The binder, an antibody Fv, covered a surface of a bacterial fasciclin domain-containing protein where helices, strands and loops came together, mixing nonpolar, polar and charged side chains.

The target sequence was: MTDIIDTTIQAGSLNTLVTAIETASLVNILKGTGPFTLFAPTDDAFGKLPKGVVNELLKDISKLKKILAYHVLTGKVMAAAITKMKTIKTVESSKIKINVPTDTKNIKVNDSIVTTFDVAADNGVIHIIDTVLTPASILL

The starting binder was: VH: QVQLQESGPGLVKPSQTLSLTCSFSGFSLSKFDVAVGWIRQPSGKGLEWLAHILLDDLKFYNPSLKSRLTISKDTSKNQVSLKITSVTAADTAVYFCAHFDLRKQAFDYWGQGTLVTVSS VL: DIQMTQSTSSLSASVGDRVTITCRASQSVDGDLNWYQQKPGKAVKLLIYYASKLQSGVPSRFSGSGSGTDYTLTISSLQQEDFATYFCQQDWDYPETFGQGTKLEIK

This is the structural model for those sequences.
């Protein structure tokens, strides 16, 4: 039995995300019944942010929580459903735009490429992305 | 069964702080799938969204009133409060709290409402 | 802010009539449109969400349709208990906004 949090830890390349979730006190919520969908930025995705931005974010819990909630959907939203959507509303309440290019292999959520779809967890699904998602109300 | 009930002071003098409480049962704000919101309706007028709260402390406010509003959840009770500072006659309204279902993107259960009158 | 306009503030009808109430958004809300019923002294009731989905416990005579900026609520055969005020509400963009309401009165 492997929930979204355990699955994220086991991926090995999502360590910054795990630290962010722990710092924001969202571990127990994401281990809940769900189902949830998590857009999971890689450690490399966090590395694209300007130097020091990650450390500043970890010190501002209110902002961190908003950004993390922007990566979470209620429900189990699989790749097949995502490709039929133009936008998706997040737990943060603002929308992510879906861009499905003609080859469908480079599906984007906002400006972020989904590198791995449909990573199964007992309480939801994980989609691994190459850039941190930010809601319009927050500048990183 | 989702239930919500508002309580408030009934009458508030201008320039004071209006305090409202929403008592609820049948759901938890510690989950991603629900929020509690506050909506008001001046007599004979339309509905105006004021604020909502989810995840116990993630808060959203109507920009037109943002500097005057504070929403919070009591950590030990199923209660959400709303405070409105510096009230005027324009704040006279029926105040509702409502359950917001994030999957429906809708206020699917409402309280009965409580009338607040701002008068000297 | 997205303005929601219900062009008819009051509508008279008889029991058994088919009634249509309209709602226009100032920009596309892409189906994130809800309908509510309000009766004096009663809690507000959700009827329709996502433009066309029927809330649990709402009679099947209620239906919603529309897309983009233009939405309708239809009551296929009006009943005595349906005389109320009806509001549309968008949840497409922050802040959430409501129409002014359409009061449905007995003819």
């Amino acid at each position: 039995m492997t929930d979204i949090i355990d699955t994220t830890i086991q991926a090995g390349s999502l360590n910054t995300l795990v630290t962010a979730i722990e710092t924001a006190s969202l571990v127990n919520i994401l281990k809940g019944t769900g189902p949830f969908t998590l857009f999971a930025p890689t450690d490399d995705a966090f590395g694209k942010l300007p130097k020091g931005v990650v450390n500043e974010l970890l010190k501002d819990i209110s902002k961190l929580k908003k950004i993390l909630a922007y990566h979470v959907l209620t429900g189990k939203v699989m790749a097949a459903a995502i490709t039929k959507m133009k936008t998706i509303k997040t737990v943060e309440s603002s929308k992510i735009k879906i861009n499905v290019p003609t080859d469908t292999k480079n599906i984007k959520v906002n400006d972020s490429i989904v590198t791995t779809f449909d990573v199964a967890a007992d309480n939801g699904v994980i989609h691994i992305i190459d850039t941190v998602l930010t809601p319009a109300s927050i500048l990183l | 069964q989702v239930q919500l009930q508002e309580s408030g002071p009934g009458l508030v003098k201008p320039s004071q702080t209006l305090s409202l409480t929403c008592s609820f049962s049948g759901f938890s704000l510690s989950k991603f799938d629900v929020a509690v919101g506050w909506i008001r309706q001046p007599s004979g007028k339309g509905l105006e969204w004021l604020a909502h709260i989810l995840l116990d402390d993630l808060k959203f406010y109507n920009p037109s009133l943002k500097s005057r509003l504070t929403i919070s959840k009591d950590t030990s009770k199923n209660q959400v409060s709303l405070k409105i500072t510096s009230v005027t006659a324009a704040d006279t309204a029926v105040y509702f709290c409502a359950h917001f279902d994030l999957r429906k993107q809708a206020f699917d259960y409402w309280g009965q409402g409580t009338l607040v009158t701002v008068s000297s | 802010d997205i303005q929601m306009t219900q062009s008819t503030s009051s509508l008279s009808a008889s029991v058994g009539d088919r009634v249509t109430i309209t709602c226009r958004a100032s920009q596309s809300v892409d189906g994130d449109l809800n309908w509510y019923q309000q009766k004096p002294g009663k809690a507000v009731k959700l009827l329709i969400y996502y433009a066309s989905k029927l809330q649990s416990g709402v009679p099947s005579r209620f239906s919603g349709s529309g897309s983009g900026t233009d939405y309708t609520l239809t009551i296929s055969s009006l009943q005595q208990e349906d005389f109320a005020t009806y509001f549309c509400q968008q949840d497409w963009d922050y802040p959430e906004t409501f129409g002014q309401g359409t009061k449905l009165e007995i003819k």

All structures and binding outcomes described here were predicted by computer, and none was measured. Binder residues are marked HC (heavy chain) or LC (light chain), and numbering runs sequentially along each chain. Each design made one replacement in the incumbent, the best design up to that point, and was compared with it.

## HC L55Q

Glutamine replaced HC Leu55 in CDR-H2, whose contacts were unknown because the starting binder could not be placed reliably on the target. The predicted effect on binding was detrimental. Placement remained uncertain, leaving no structural explanation, and the starting design stayed the incumbent.

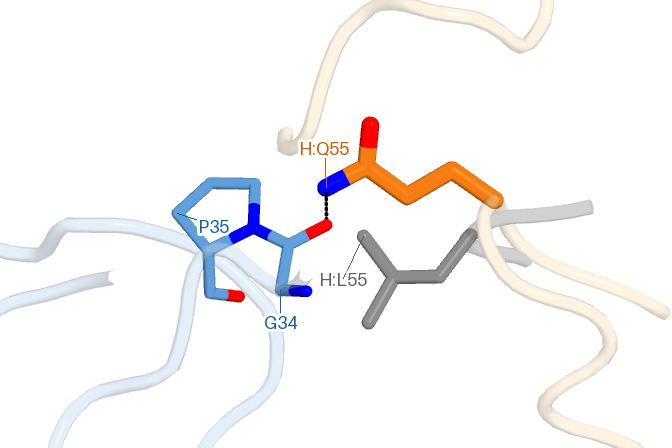
HC L55Q is shown with target Gly34 and Pro35, the old binder overlaid on the new pose (old side chain gray, new orange, target residues blue). These views use one predicted model apiece and draw its polar contacts as dashes; a bond that most other predictions lack is treated as absent in the text.

## HC D57E

The binder was changed by HC D57E, which lengthened an acidic CDR-H2 side chain with no known partners. What followed for predicted binding was impairment. No dependable pose emerged to show why, and aspartate was kept.

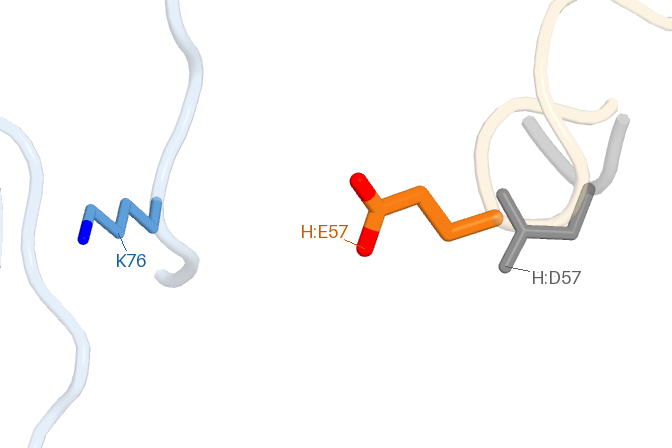
HC D57E is shown with target Lys76, the old binder overlaid on the new pose.

## HC L102I

In CDR-H3, HC Leu102, also without assignable contacts, became its isomer isoleucine. Modelling suggested poorer binding to the target. The complex was too uncertain to interpret, and leucine remained.

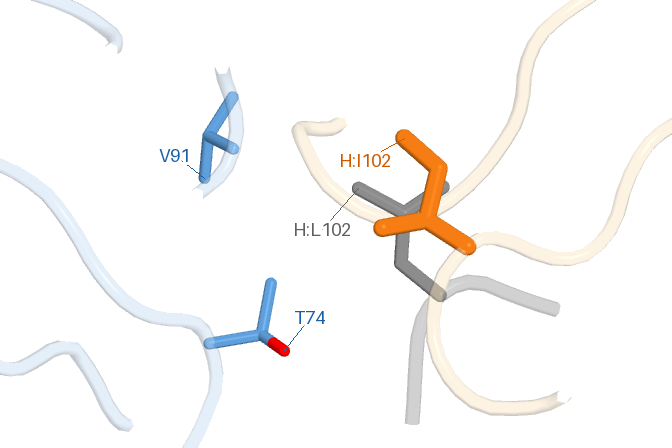
HC L102I is shown with target Thr74 and Val91.

## HC D57I

Nonpolar isoleucine took the place of HC Asp57, whose partners were still undefined. The computed effect was detrimental, and the incumbent stood. No contacts could be trusted, but since glutamate had also fared worse, charge alone seemed unlikely to explain the preference for aspartate.

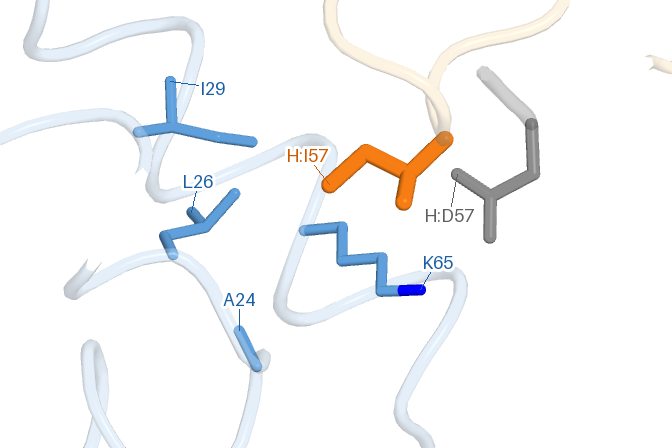
HC D57I is shown with target Ala24, Leu26, Ile29 and Lys65.

## LC W92D

LC W92D exchanged a bulky CDR-L3 tryptophan, of undetermined contacts, for a small acid. What followed was an enhancement of predicted binding. The binder now adopted a well-defined pose, with LC Asp92 forming a salt bridge to target Lys95. A carboxylate probably suited this positively charged strand residue better than an indole ring did. This design became the incumbent.

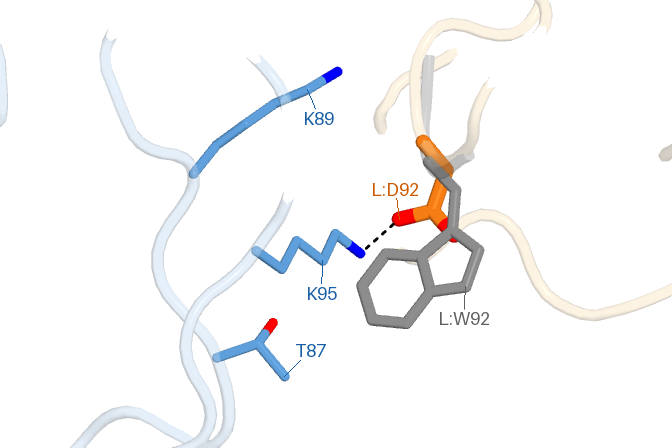
LC W92D is shown with target Thr87, Lys89 and Lys95.

## HC L55V

Valine replaced HC Leu55, which in the new incumbent rested against target Ile29 and Lys65. The calculation suggested much poorer binding, and leucine was retained. The pose became uncertain. Valine may have been too short to reach these helical residues, and the earlier glutamine too polar for them.

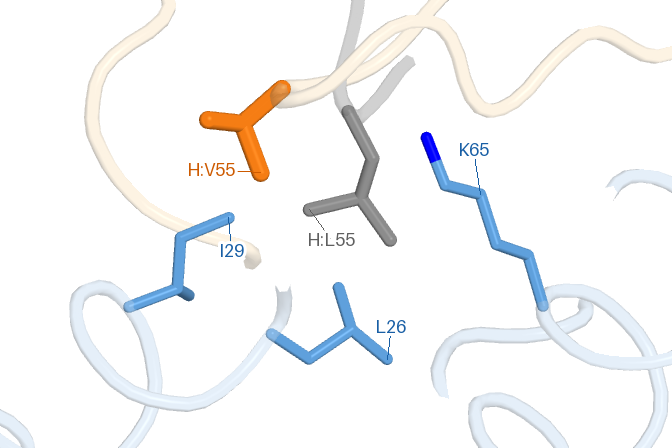
HC L55V is shown with target Leu26, Ile29 and Lys65.

## HC L102F

HC Leu102, packed against target Val91, was enlarged to phenylalanine. The predicted effect was strongly detrimental, and the replacement was dropped. No reliable pose remained. As isoleucine had also ranked lower, the site probably favored the shape of leucine over hydrophobicity in general.

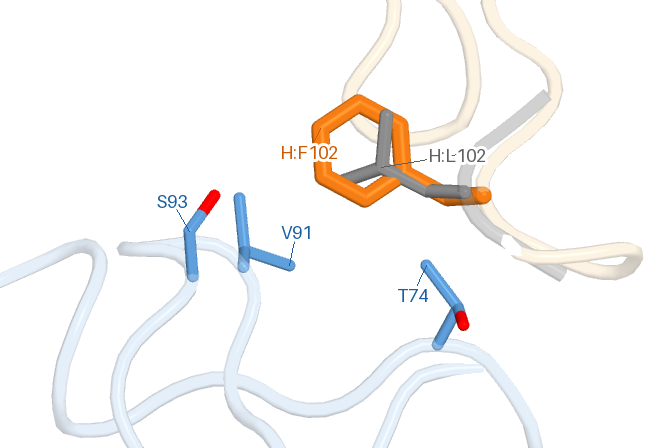
HC L102F is shown with target Thr74, Val91 and Ser93.

## HC R103E

Glutamate reversed the charge of HC Arg103, a CDR-H3 residue lying against target Thr74. The modelled consequence was impaired binding, so arginine stayed. The variant could not be positioned with confidence, although lost packing from the long arginine side chain was a plausible cause.

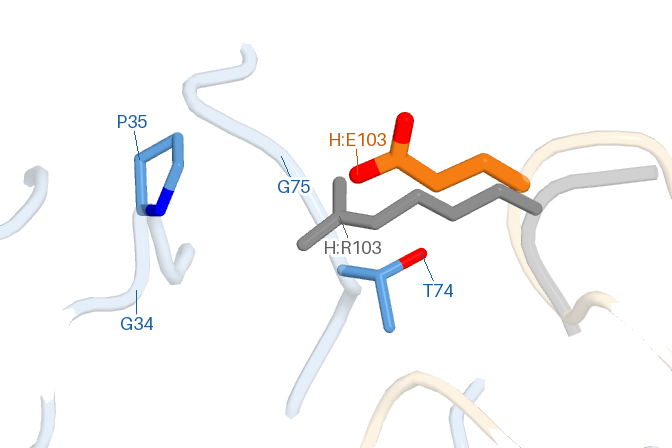
HC R103E is shown with target Gly34, Pro35, Thr74 and Gly75.

## HC F32G

Glycine replaced HC Phe32 of CDR-H1, whose ring sat among target Ile29, Leu30, Phe36, Val72 and Val91. Modelling suggested far poorer binding, and the incumbent was kept. The pose lost definition, presumably because removing the ring left this hydrophobic patch uncovered.

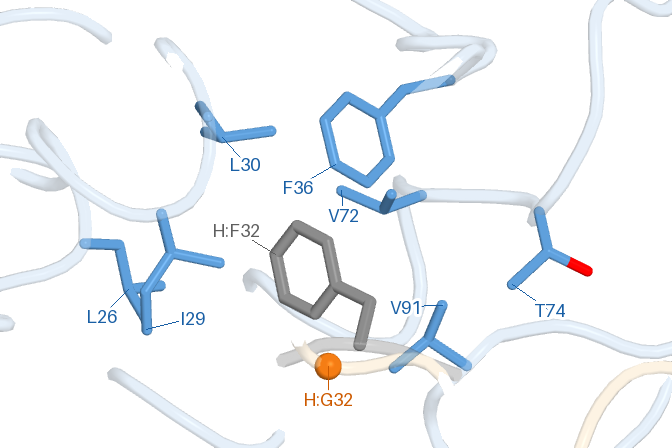
HC F32G, overlaid on the incumbent's pose, is shown with target Leu26, Ile29, Leu30, Phe36, Val72, Thr74 and Val91.

## HC F32Y

HC F32Y added a hydroxyl to the ring occupying that same nonpolar patch. The effect on predicted binding was strongly detrimental, and phenylalanine stayed. Placement was again unreliable. The patch may have offered neither room nor a hydrogen-bonding partner for a buried hydroxyl.

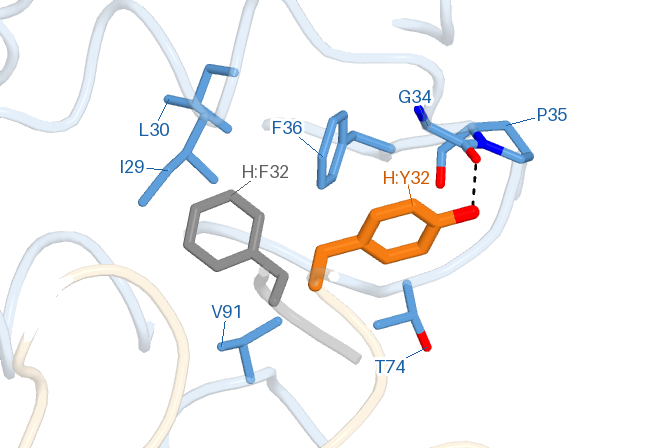
HC F32Y is shown with target residues including Ile29, Leu30, Phe36 and Val91.

## HC D57F

Phenylalanine replaced HC Asp57, which packed against target Lys65 and formed a salt bridge with it. What followed was severe impairment of computed binding, leaving the incumbent in place. No clear pose resulted. Together with the glutamate and isoleucine designs, made on the starting binder, this suggested a need for both negative charge and short reach.

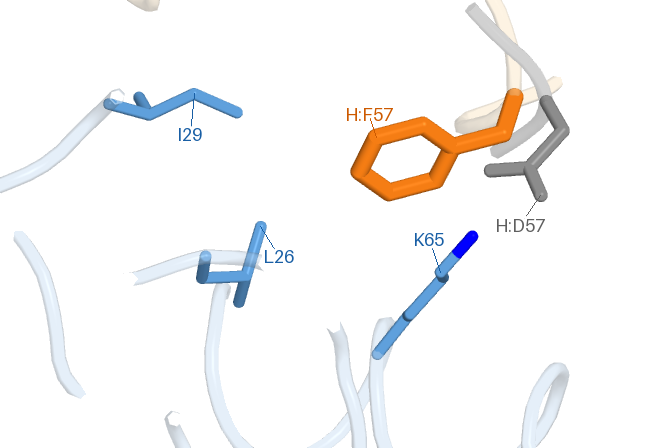
HC D57F is shown with target Leu26, Ile29 and Lys65.

## LC D92I

LC Asp92, the salt-bridge partner of target Lys95, became isoleucine. The prediction indicated much poorer binding, and aspartate was carried forward. As with tryptophan here, the binder had no dependable placement, which implied that the charge pair mattered more than simply reducing bulk.

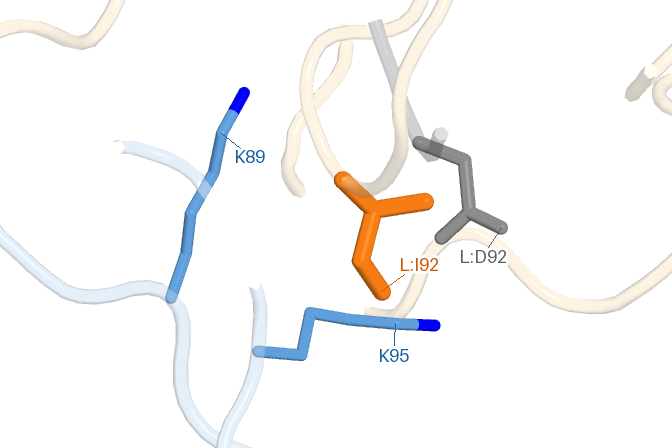
LC D92I is shown with target Lys89 and Lys95.

## HC L54F

HC Leu54 in CDR-H2, which only grazed target Val91, was replaced by phenylalanine. The modelled effect was highly detrimental, and leucine was kept. The pose became unreliable. So light a contact did not explain the loss, though the ring may have crowded the interface or neighbouring binder loops.

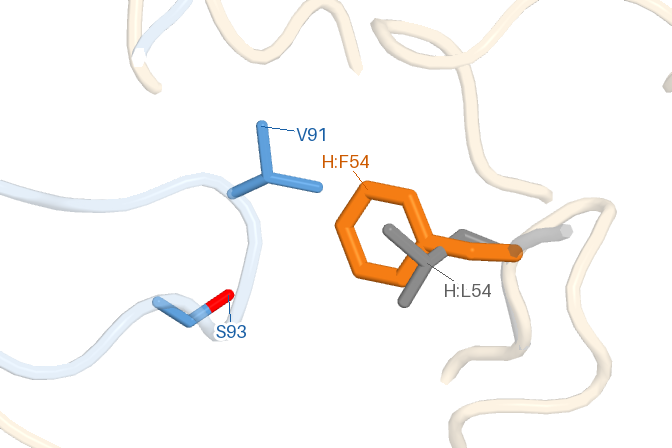
HC L54F, overlaid on the incumbent's pose, is shown with target Val91 and Ser93.

## HC F32S

The binder was changed by HC F32S, putting a small polar group where the ring had met the target's hydrophobic patch. A large impairment of binding was predicted, and the incumbent stood. The pose was uncertain, as with glycine and tyrosine, consistent with a site favoring a large, wholly nonpolar side chain.

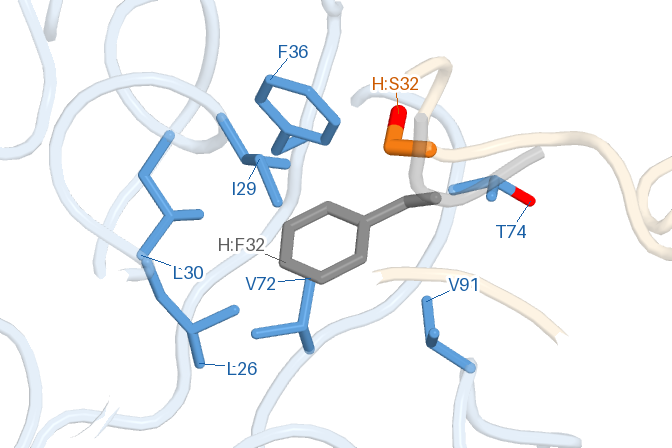
HC F32S, overlaid on the incumbent's pose, is shown with target Leu26, Ile29, Leu30, Phe36, Val72, Thr74 and Val91.

## HC R103A

HC Arg103, which leaned on target Thr74, was shortened to alanine. Modelling suggested poorer binding, so arginine was retained. Alanine made only marginal contact with target Thr74. Like glutamate, it probably lacked the reach to pack well there.

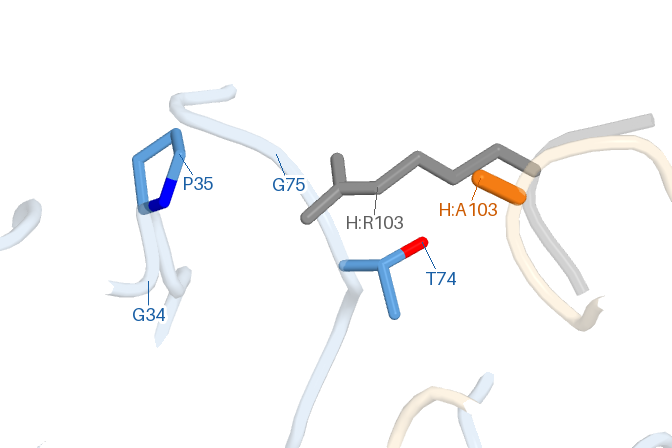
HC R103A is shown with target Gly34, Pro35, Thr74 and Gly75.

## HC F60E

Glutamate replaced HC Phe60 in CDR-H2, whose ring lay against target Lys66 and Glu92. The predicted effect on binding was strongly favorable. HC Glu60 formed a salt bridge with target Lys66, and HC Leu58 gained packing against target Lys65. These gains apparently outweighed any repulsion between the new carboxylate and nearby target Glu92. The design became the incumbent, retaining LC W92D.

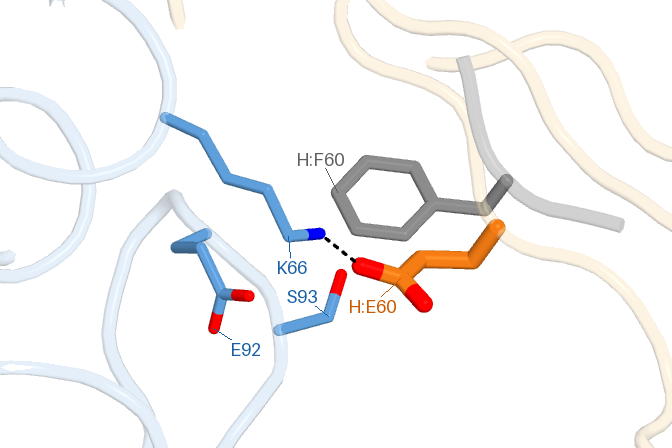
HC F60E is shown with target Lys66, Glu92 and Ser93.

## HC K31T

HC Lys31 in CDR-H1, which had no consistent contact with the target, became threonine. What followed was enhanced predicted binding, and the replacement was kept. Threonine only brushed target Ile29, but HC Arg103 gained a hydrogen bond to the backbone of target Pro35, packed against that residue and renewed its packing on target Thr74. The benefit may therefore have been indirect, through a small adjustment in how the binder sat.

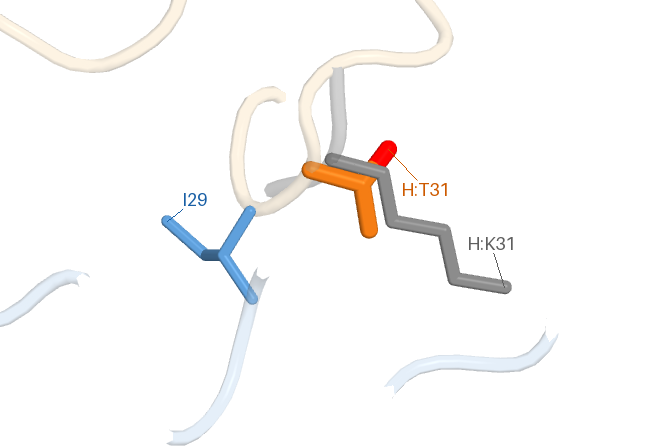
HC K31T is shown with target Ile29.

## The resulting interface

The best design overall combined LC W92D, HC F60E and HC K31T. It ranked far above the start in predicted binding, and its interface was modelled with confidence.

Its sequence was: VH: QVQLQESGPGLVKPSQTLSLTCSFSGFSLSTFDVAVGWIRQPSGKGLEWLAHILLDDLKEYNPSLKSRLTISKDTSKNQVSLKITSVTAADTAVYFCAHFDLRKQAFDYWGQGTLVTVSS VL: DIQMTQSTSSLSASVGDRVTITCRASQSVDGDLNWYQQKPGKAVKLLIYYASKLQSGVPSRFSGSGSGTDYTLTISSLQQEDFATYFCQQDDDYPETFGQGTKLEIK

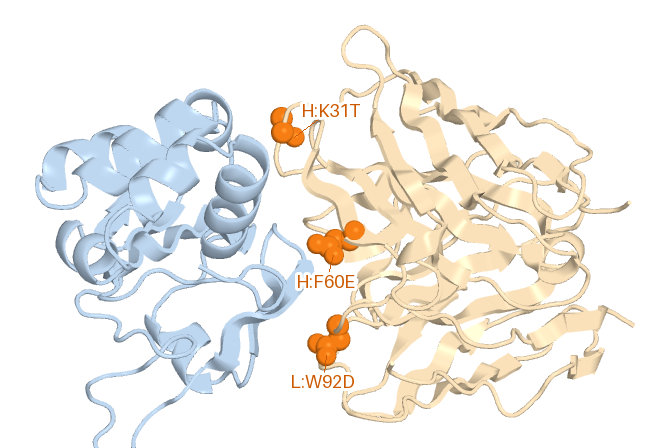
The whole final complex is shown with the target pale blue, the binder pale orange and side chains differing from the start as orange spheres.

The predictions favored a closely fitted nonpolar centre. HC Phe32 lay among target Leu26, Ile29, Leu30, Phe36, Val72 and Val91, supported by HC Leu55 on target Ile29 and HC Leu102 on target Thr74 and Val91. The long HC Arg103 reached the backbone of target Gly34 and Pro35.

They also favored acids facing the target's lysines: HC Asp57 paired with Lys65, HC Glu60 with Lys66, and LC Asp92 with Lys95. Other contacts went untested, namely LC Asp91 and HC Gln105 with target Lys89, HC His52 with target Ser93, HC Leu58 with target Lys65 and Lys66, and LC Asp93 with target Lys95.

The changes to avoid, on these predictions, were shrinking or hydroxylating HC Phe32, reshaping the leucines at HC 54, 55 and 102, shortening HC Arg103, lengthening HC Asp57, and placing hydrophobic side chains at HC 57, HC 60 or LC 92. At the periphery, HC 31 was better served by a small neutral threonine than by lysine.